Target, an ABM domain-containing protein from Bacteroidota (possibly one domain of it): MVIEYIRYQVELSGREAFLAAYTQAAAQLDASPYCLTYQLSECLEEAGQFILRIEWTSAGEHLDGFRKSDLFPAFFAHVKGFFTSIQEMRHYQFIPLHGKKEPAA
Starting binder, a nanobody, with residues numbered straight along the chain: QVQLVESGGGLVQAGGSLRLSCAASGSISGILIFGWYRQAPGKQRDFLAVILDNGLPFYADSVKGRFTISRDNAKNTAYLQMNSLKVEDTAVYYCAALVEGEAYRLYWGQGTQVTVSS

Folding the sequences together gives this model.
Amino acid sequence: MVIEYIRYQVELSGREAFLAAYTQAAAQLDASPYCLTYQLSECLEEAGQFILRIEWTSAGEHLDGFRKSDLFPAFFAHVKGFFTSIQEMRHYQFIPLHGKKEPAA
Amino acid sequence: QVQLVESGGGLVQAGGSLRLSCAASGSISGILIFGWYRQAPGKQRDFLAVILDNGLPFYADSVKGRFTISRDNAKNTAYLQMNSLKVEDTAVYYCAALVEGEAYRLYWGQGTQVTVSS
Repeated sequence: MVIEYIRYQVELSGREAFLAAYTQAAAQLDASPYCLTYQLSECLEEAGQFILRIEWTSAGEHLDGFRKSDLFPAFFAHVKGFFTSIQEMRHYQFIPLHGKKEPAA
Repeated sequence: QVQLVESGGGLVQAGGSLRLSCAASGSISGILIFGWYRQAPGKQRDFLAVILDNGLPFYADSVKGRFTISRDNAKNTAYLQMNSLKVEDTAVYYCAALVEGEAYRLYWGQGTQVTVSS
């Protein structure tokens, strides 16, 4: 399993279009057998900054499985105008240091 | 370090054609995406076209059928063929590229002026 982080800077005038585009593109992540989870978050300190976190089954399955499949062009068609909002895109090895607590009811 | 340089801009009559080039130089292992944008005076930067490393293009609706993006991966160069130019196409045209290294990084060119006269 690898974690992909994509950092974006989106002009505030384009924020709603960005969110709508990625909401639609999520269908292609849902359809991929290699995408385990995805999460989009907006920075509280600076509006218009986002981070997309994607868990892939492996780096090879991300790059050779998803990126080379028909799912990637379909994904990219939704977000094609926002690739210039990408500031950084990196893959990280998962380190098994994690925990989860349930919120109080 | 990577640099993008646009060329091919200039003055052209309405109905005419221009071909823009964007040459990438520096320490490059690959370019995932090239894109073309433009900015007219007093307006925001507009998306025009992108092309993936496999040659698959995507266009803004406003330029479909008139503009064609292409790339030469061996030269790390993208092209924008602009046909049937209109006065409203007058703008500074910018190239952008998502360049592969240890991480992908975005680079912009300095821009090239295109002026379409009536």

Everything here is computed rather than measured: the structures are models, and each outcome is a prediction of binding based on how favorably a model rates the interface.

D53W

Asp53 sits in CDR2 of the binder and has no steady contact with the target. This substitution swaps a small, negatively charged side chain for a large aromatic one. Tighter or looser binding after D53W?

Result: Looser, by prediction, so the current lead is still the starting design. Trp53 does reach the target, packing against Arg67 and Phe72. Elsewhere, the binder's Tyr37 loses its hydrogen bonds to Thr84 and to the backbone of Gly81, and Gln44 loses one to Ser13. The contacts alone don't settle why the balance is unfavorable, but added aromatic surface is evidently no guarantee of a gain.

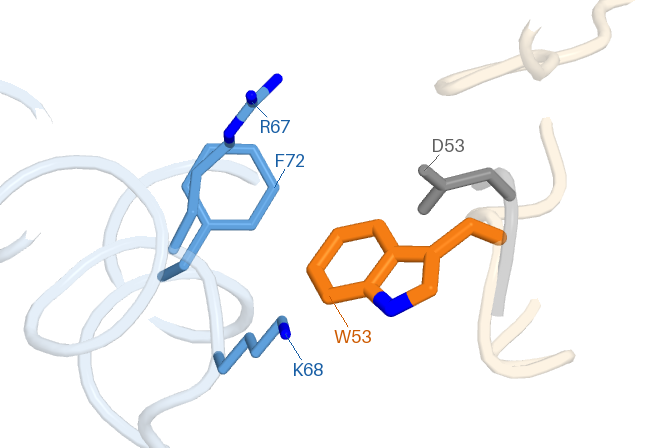
D53W in close-up, with the old side chain in gray, the new one in orange and the target's Arg67, Lys68 and Phe72 in blue. Dashes in these pictures mark polar contacts in a single prediction; the text follows the consensus of the predictions, so the two can differ.

L106W

Leu106, in CDR3, rests its greasy side chain on the target's Phe83 and Thr84. Tryptophan is also largely hydrophobic, but much bigger. Does L106W weaken the interaction between the binder and the target?

Result: Yes, it is predicted to weaken the interaction severely, and the current lead is unchanged. The model no longer settles on a dependable arrangement of the two proteins, so there are no new contacts to interpret. A likely reason is size: the space that holds leucine may not admit the larger ring system.

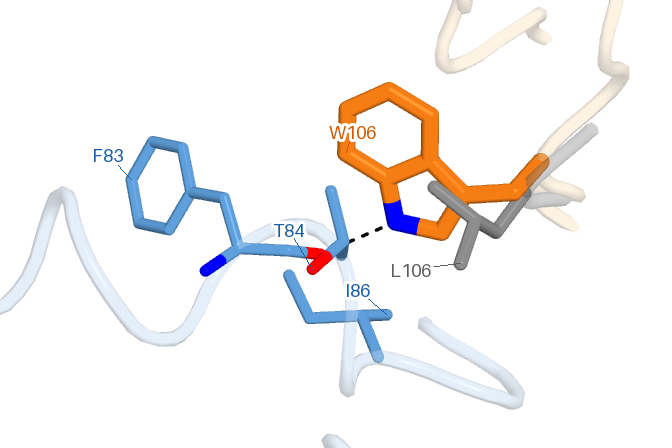
L106W in close-up, with the target's Phe83, Thr84 and Ile86.

G35I

Gly35 is in CDR1 and comes only marginally close to the target's Phe83. Isoleucine puts a branched, hydrophobic side chain where there was none. Does G35I strengthen the binding of the binder to the target?

Result: No, binding is predicted to get much weaker, and the current lead stays in place. Here too the model loses any reliable placement of the binder. Glycine is the smallest residue, so the added bulk is the probable problem, whether it collides with the target or disturbs the binder's own packing.

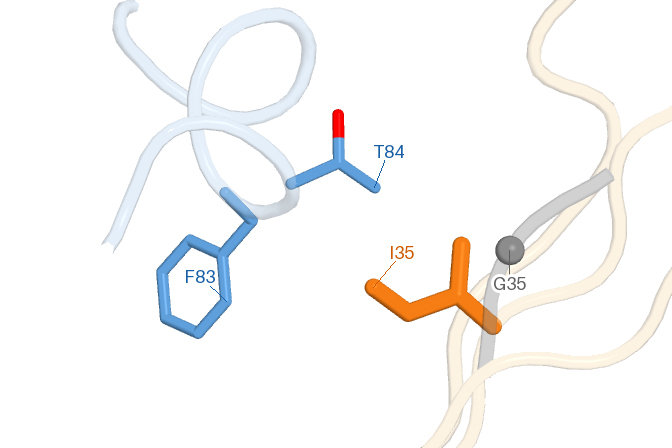
G35I in close-up, with the target's Phe83 and Thr84.

Y104V

Tyr104, in CDR3, packs against the target's Met89. Valine keeps a hydrophobic side chain but gives up the aromatic ring and its hydroxyl. Tighter or looser binding after Y104V?

Result: Neither, really; the predicted binding is about the same, and the current lead is kept. Val104 still packs against Met89, although Leu32 of the binder loses its contact with Arg67. The likely reading is that a smaller hydrophobic side chain can serve Met89 about as well, with no special need for the ring.

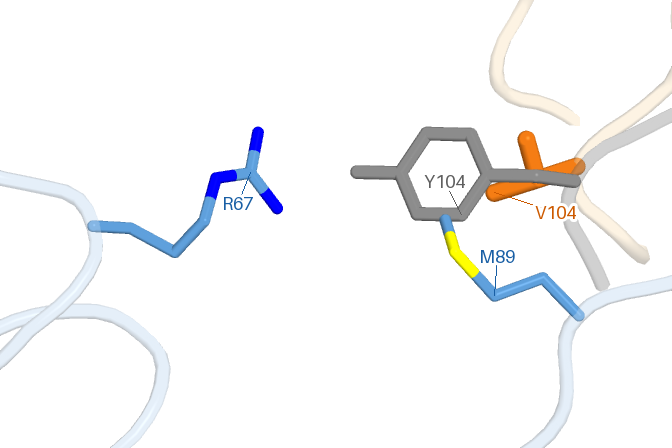
Y104V in close-up, with the target's Arg67 and Met89.

I33V

Ile33, in CDR1, packs against two aromatic residues of the target, Phe76 and Phe83. Valine has the same branched, greasy character and is slightly smaller. Does I33V weaken the interaction between the binder and the target?

Result: No, the interaction is essentially unaffected in the prediction, and the current lead does not change. Val33 touches the same two phenylalanines, while Tyr37 loses its hydrogen bond to the backbone of Gly81. The small loss of size probably matters little because the hydrophobic contact survives.

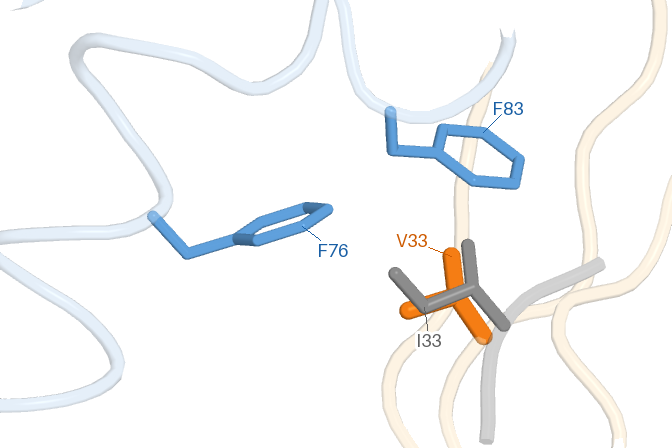
I33V in close-up, with the target's Phe76 and Phe83.

L56Y

Leu56, in CDR2, packs against the target's Pro73. Tyrosine offers a flat aromatic ring in place of leucine's branched chain. Does L56Y strengthen the binding of the binder to the target?

Result: Yes, it is predicted to strengthen binding by a large margin, and the variant carrying Tyr56 becomes the current lead. Tyr56 still packs against Pro73; nearby, Leu32 gains contact with Phe72, and Leu52 with Pro73. Aromatic rings often pack well against proline, which is a plausible source of the gain. The hydrogen bonds of Tyr37 and Gln44 that vanished with D53W vanish here too, so they can't be essential to good predicted binding.

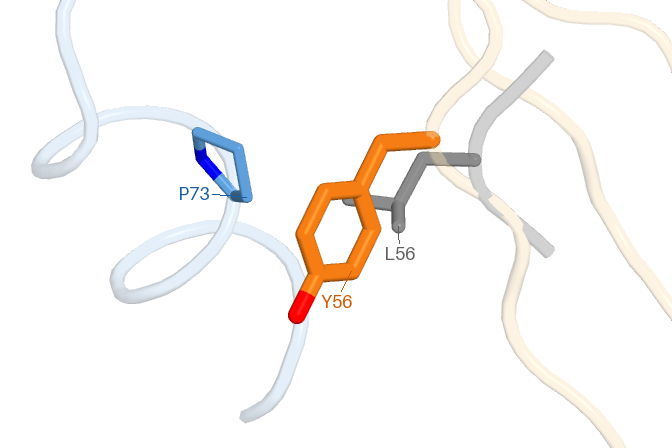
L56Y in close-up, with the target's Pro73.

Y104I

This variant returns to position 104, now with Tyr56 in place. In the current lead, Tyr104 packs against the target's Met89 and also pairs with it through a backbone-to-backbone hydrogen bond. Isoleucine is hydrophobic but not aromatic. Tighter or looser binding after Y104I?

Result: Looser, according to the prediction, so Tyr104 stays in the current lead. Ile104 keeps both the packing and the backbone hydrogen bond, so the contacts don't explain the loss. Valine was roughly neutral here, though in the earlier background without Tyr56, so hydrophobic replacements at this position cannot be assumed to be interchangeable.

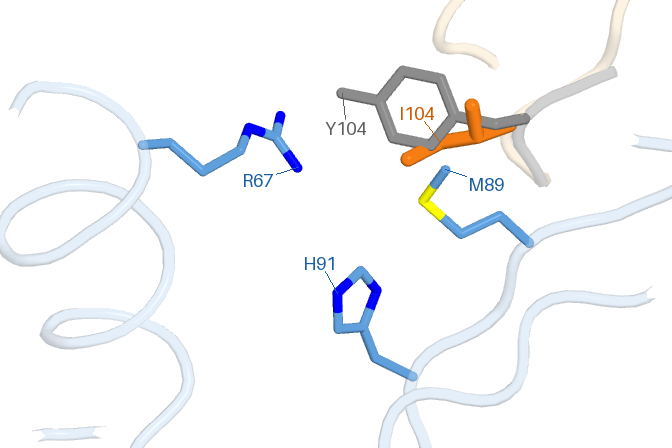
Y104I in close-up, with the target's Arg67, Met89 and His91.

A97Y

Ala97 lies in CDR3 and only grazes the target's Phe83. Tyrosine is far larger and adds a ring with a hydroxyl group. Does A97Y weaken the interaction between the binder and the target?

Result: Yes, it is predicted to weaken it greatly, and the current lead is retained. The model finds no arrangement it can trust, leaving no contacts to compare. Bulk is again the likeliest cause, since alanine leaves little room to spare if its surroundings are tightly packed.

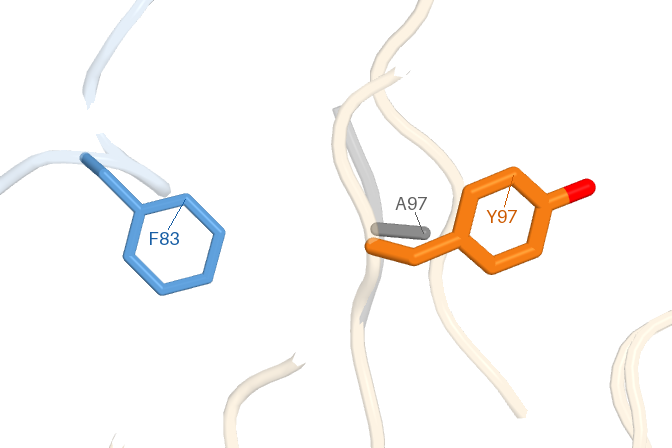
A97Y in close-up, with the target's Phe83.

L98P

Leu98, in CDR3, packs against the target's Phe83 and Ile86. Proline is still nonpolar, but it is smaller and its ring stiffens the backbone. Does L98P strengthen the binding of the binder to the target?

Result: No, binding is predicted to become far weaker, and the current lead keeps Leu98. The modelled complex loses its well-defined arrangement. Proline may force this part of the loop out of shape, and it also offers less greasy surface than leucine; the result doesn't separate the two effects.

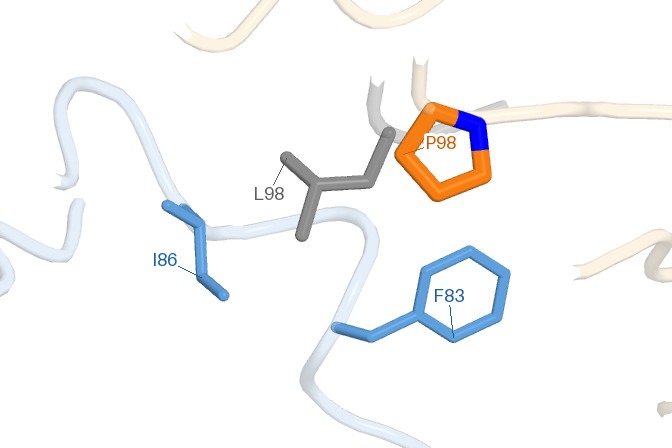
L98P in close-up, with the target's Phe83 and Ile86.

I33P

Back in CDR1, Ile33 still packs against Phe76 and Phe83 of the target. Proline is nonpolar too, but more compact and more rigid. Tighter or looser binding after I33P?

Result: Tighter, by a clear step in the prediction, so the current lead now carries both Tyr56 and Pro33. Pro33 touches the same two phenylalanines, and Leu32 loses its contact with Phe72. The contacts therefore don't account for the improvement. One possibility is that proline's stiffness helps hold the loop in a shape suited to binding.

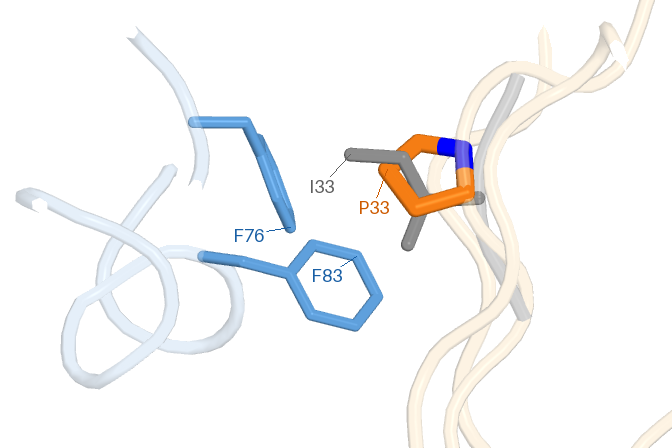
I33P in close-up, with the target's Phe76 and Phe83.

L106S

Leu106 packs against the target's Phe83 and Thr84, as before. Serine is small and polar, able to form hydrogen bonds but offering little hydrophobic surface. Does L106S weaken the interaction between the binder and the target?

Result: Yes, the predicted interaction is much weaker, and Leu106 remains in the current lead. Ser106 hydrogen-bonds to the backbone of Thr84 and Ile86, yet its contact with Phe83 is gone, and the neighboring Arg105 loses its salt bridge with Glu88. The new hydrogen bonds probably don't repay the lost greasy contact.

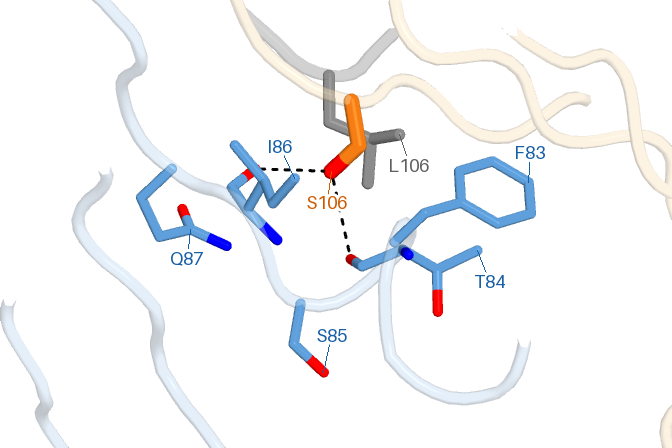
L106S in close-up, with the target's Phe83, Thr84, Ser85, Ile86 and Gln87.

A103P

Ala103, in CDR3, packs against the target's Arg90. Proline is somewhat larger, stiffens the backbone and has no backbone NH to offer for hydrogen bonding. Does A103P strengthen the binding of the binder to the target?

Result: No, binding is predicted to get weaker, so the current lead keeps Ala103. Pro103 still reaches Arg90, and Tyr37 regains hydrogen bonds to Thr84 and the backbone of Gly81. However, Tyr104 loses its backbone hydrogen bond with Met89, and Arg105 its salt bridge with Glu88. The rigid residue has probably disturbed its neighbors in the loop.

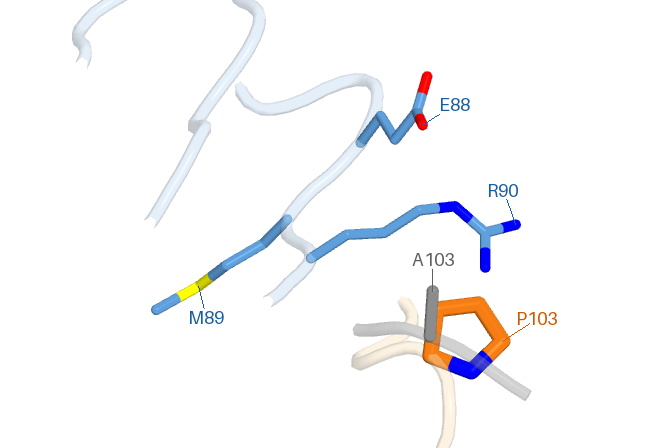
A103P in close-up, with the target's Glu88, Met89 and Arg90.

E100Q

Glu100 is in CDR3 but has no steady contact with the target. Glutamine is nearly the same size and removes the negative charge. Tighter or looser binding after E100Q?

Result: Neither, to any real extent, in the prediction; the current lead is unchanged. Gln100 makes no steady target contact either, though Tyr37 loses contact with Phe83, and Phe47 with Lys80. A charge that doesn't engage the target probably contributes little, so its removal costs little.

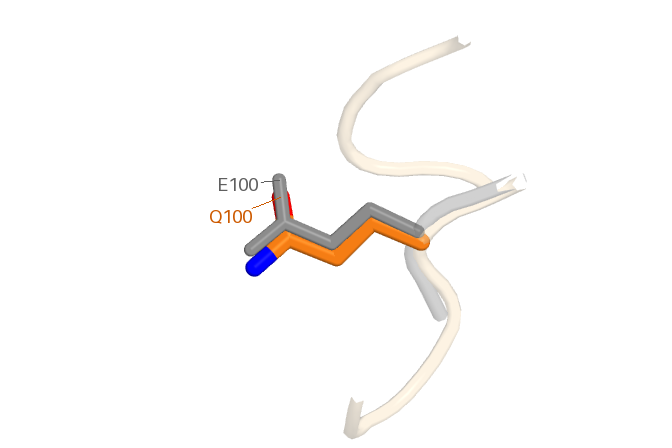
E100Q in close-up, with no target residue close enough to be drawn.

L32D

Leu32, in CDR1, packs against the target's Arg67 and Met89. Aspartate is negatively charged, which could suit the positive arginine but not the greasy methionine. Does L32D weaken the interaction between the binder and the target?

Result: Yes, it is predicted to weaken it severely, and Leu32 stays in the current lead. Asp32 forms a salt bridge with Arg67, and its backbone hydrogen-bonds to the same residue, but the contact with Met89 disappears. The likely lesson is that the charge pairing doesn't make up for the lost hydrophobic side chain.

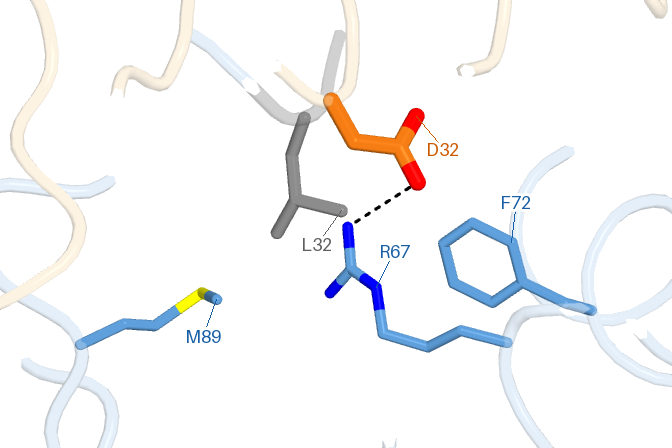
L32D in close-up, with the target's Arg67, Phe72 and Met89.

V50Y

Val50, in CDR2, packs against the target's Phe76 and Phe83. Tyrosine is much larger and brings both a ring and a hydroxyl group. Does V50Y strengthen the binding of the binder to the target?

Result: No, the prediction is for far weaker binding, and the current lead keeps Val50. Tyr50 holds both phenylalanines and adds packing against Lys80 and a hydrogen bond to its backbone. Meanwhile Tyr37 loses contact with Phe83, and Phe47 with Lys80. The larger side chain may be crowding its neighbors, at a cost the added contacts don't cover.

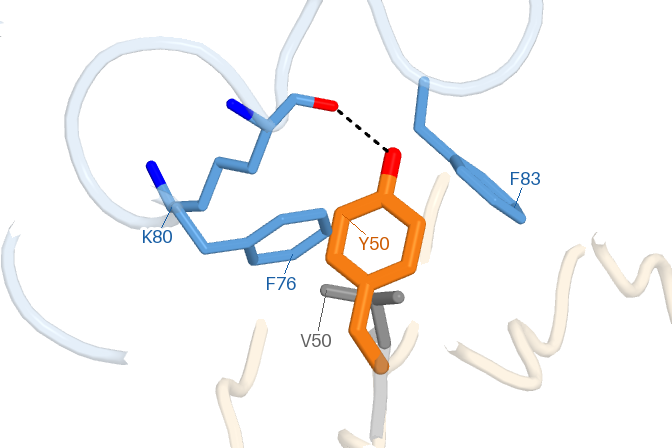
V50Y in close-up, with the target's Phe76, Lys80 and Phe83.

F58A

Phe58, in CDR2, packs against four target residues: Pro73, Phe76, Ala77 and Lys80. Alanine removes the whole aromatic ring. Tighter or looser binding after F58A?

Result: Looser, and by a wide margin in the prediction, so the current lead stands. Ala58 touches only Lys80. Tyr37 regains hydrogen bonds to Thr84 and the backbone of Gly81, and Leu32 regains Phe72, but these gains evidently fall short. The loss of broad aromatic contact is the probable reason.

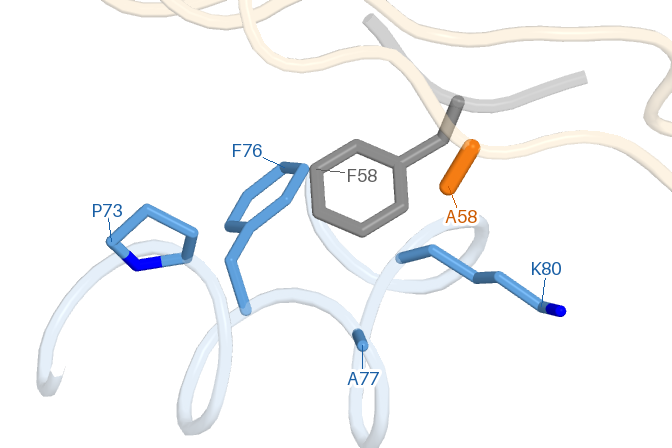
F58A in close-up, with the target's Pro73, Phe76, Ala77 and Lys80.

The best design overall

The best design is the starting nanobody with I33P/L56Y, and it is predicted to bind far better than the start: QVQLVESGGGLVQAGGSLRLSCAASGSISGILPFGWYRQAPGKQRDFLAVILDNGYPFYADSVKGRFTISRDNAKNTAYLQMNSLKVEDTAVYYCAALVEGEAYRLYWGQGTQVTVSS

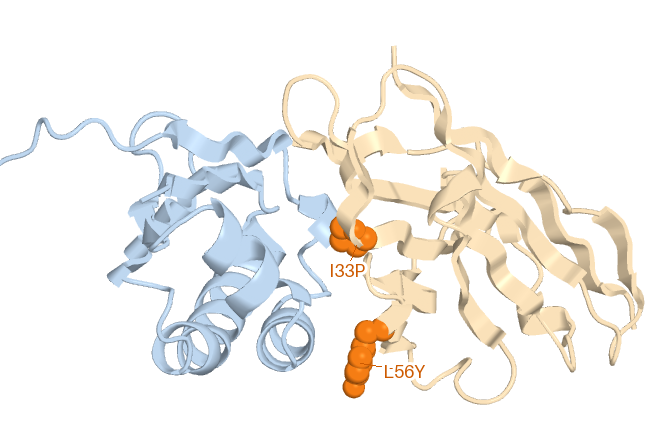
The whole final complex, with the target in pale blue, the binder in pale orange and the side chains that differ from the start as orange spheres.

What this target wants from a binder

The predictions favor a mostly hydrophobic binding surface, shaped to the target's Phe72, Pro73, Phe76, Ala77 and Phe83. In CDR2, they favor an aromatic residue at 56 against Pro73, phenylalanine at 58, and a compact valine at 50 rather than a bulky tyrosine. In CDR1, they favor leucine at 32 over a charged residue and a compact nonpolar residue at 33, where proline does best, valine matches isoleucine, and the reason for proline's advantage remains open.

In CDR3, they favor leucine at 106, where both a larger and a small polar replacement fail badly, and leucine rather than proline at 98. Alanine is preferred to proline at 103. Position 104 is less clear: valine was neutral and isoleucine worse, in different backgrounds.

What to avoid, on these predictions, is bulk at 35 and 97, proline at 98 or 103, and trading greasy contact for polar bonds at 32 or 106. New contacts alone are a poor guide, as positions 50 and 53 show, while position 100 seems tolerant of losing its charge.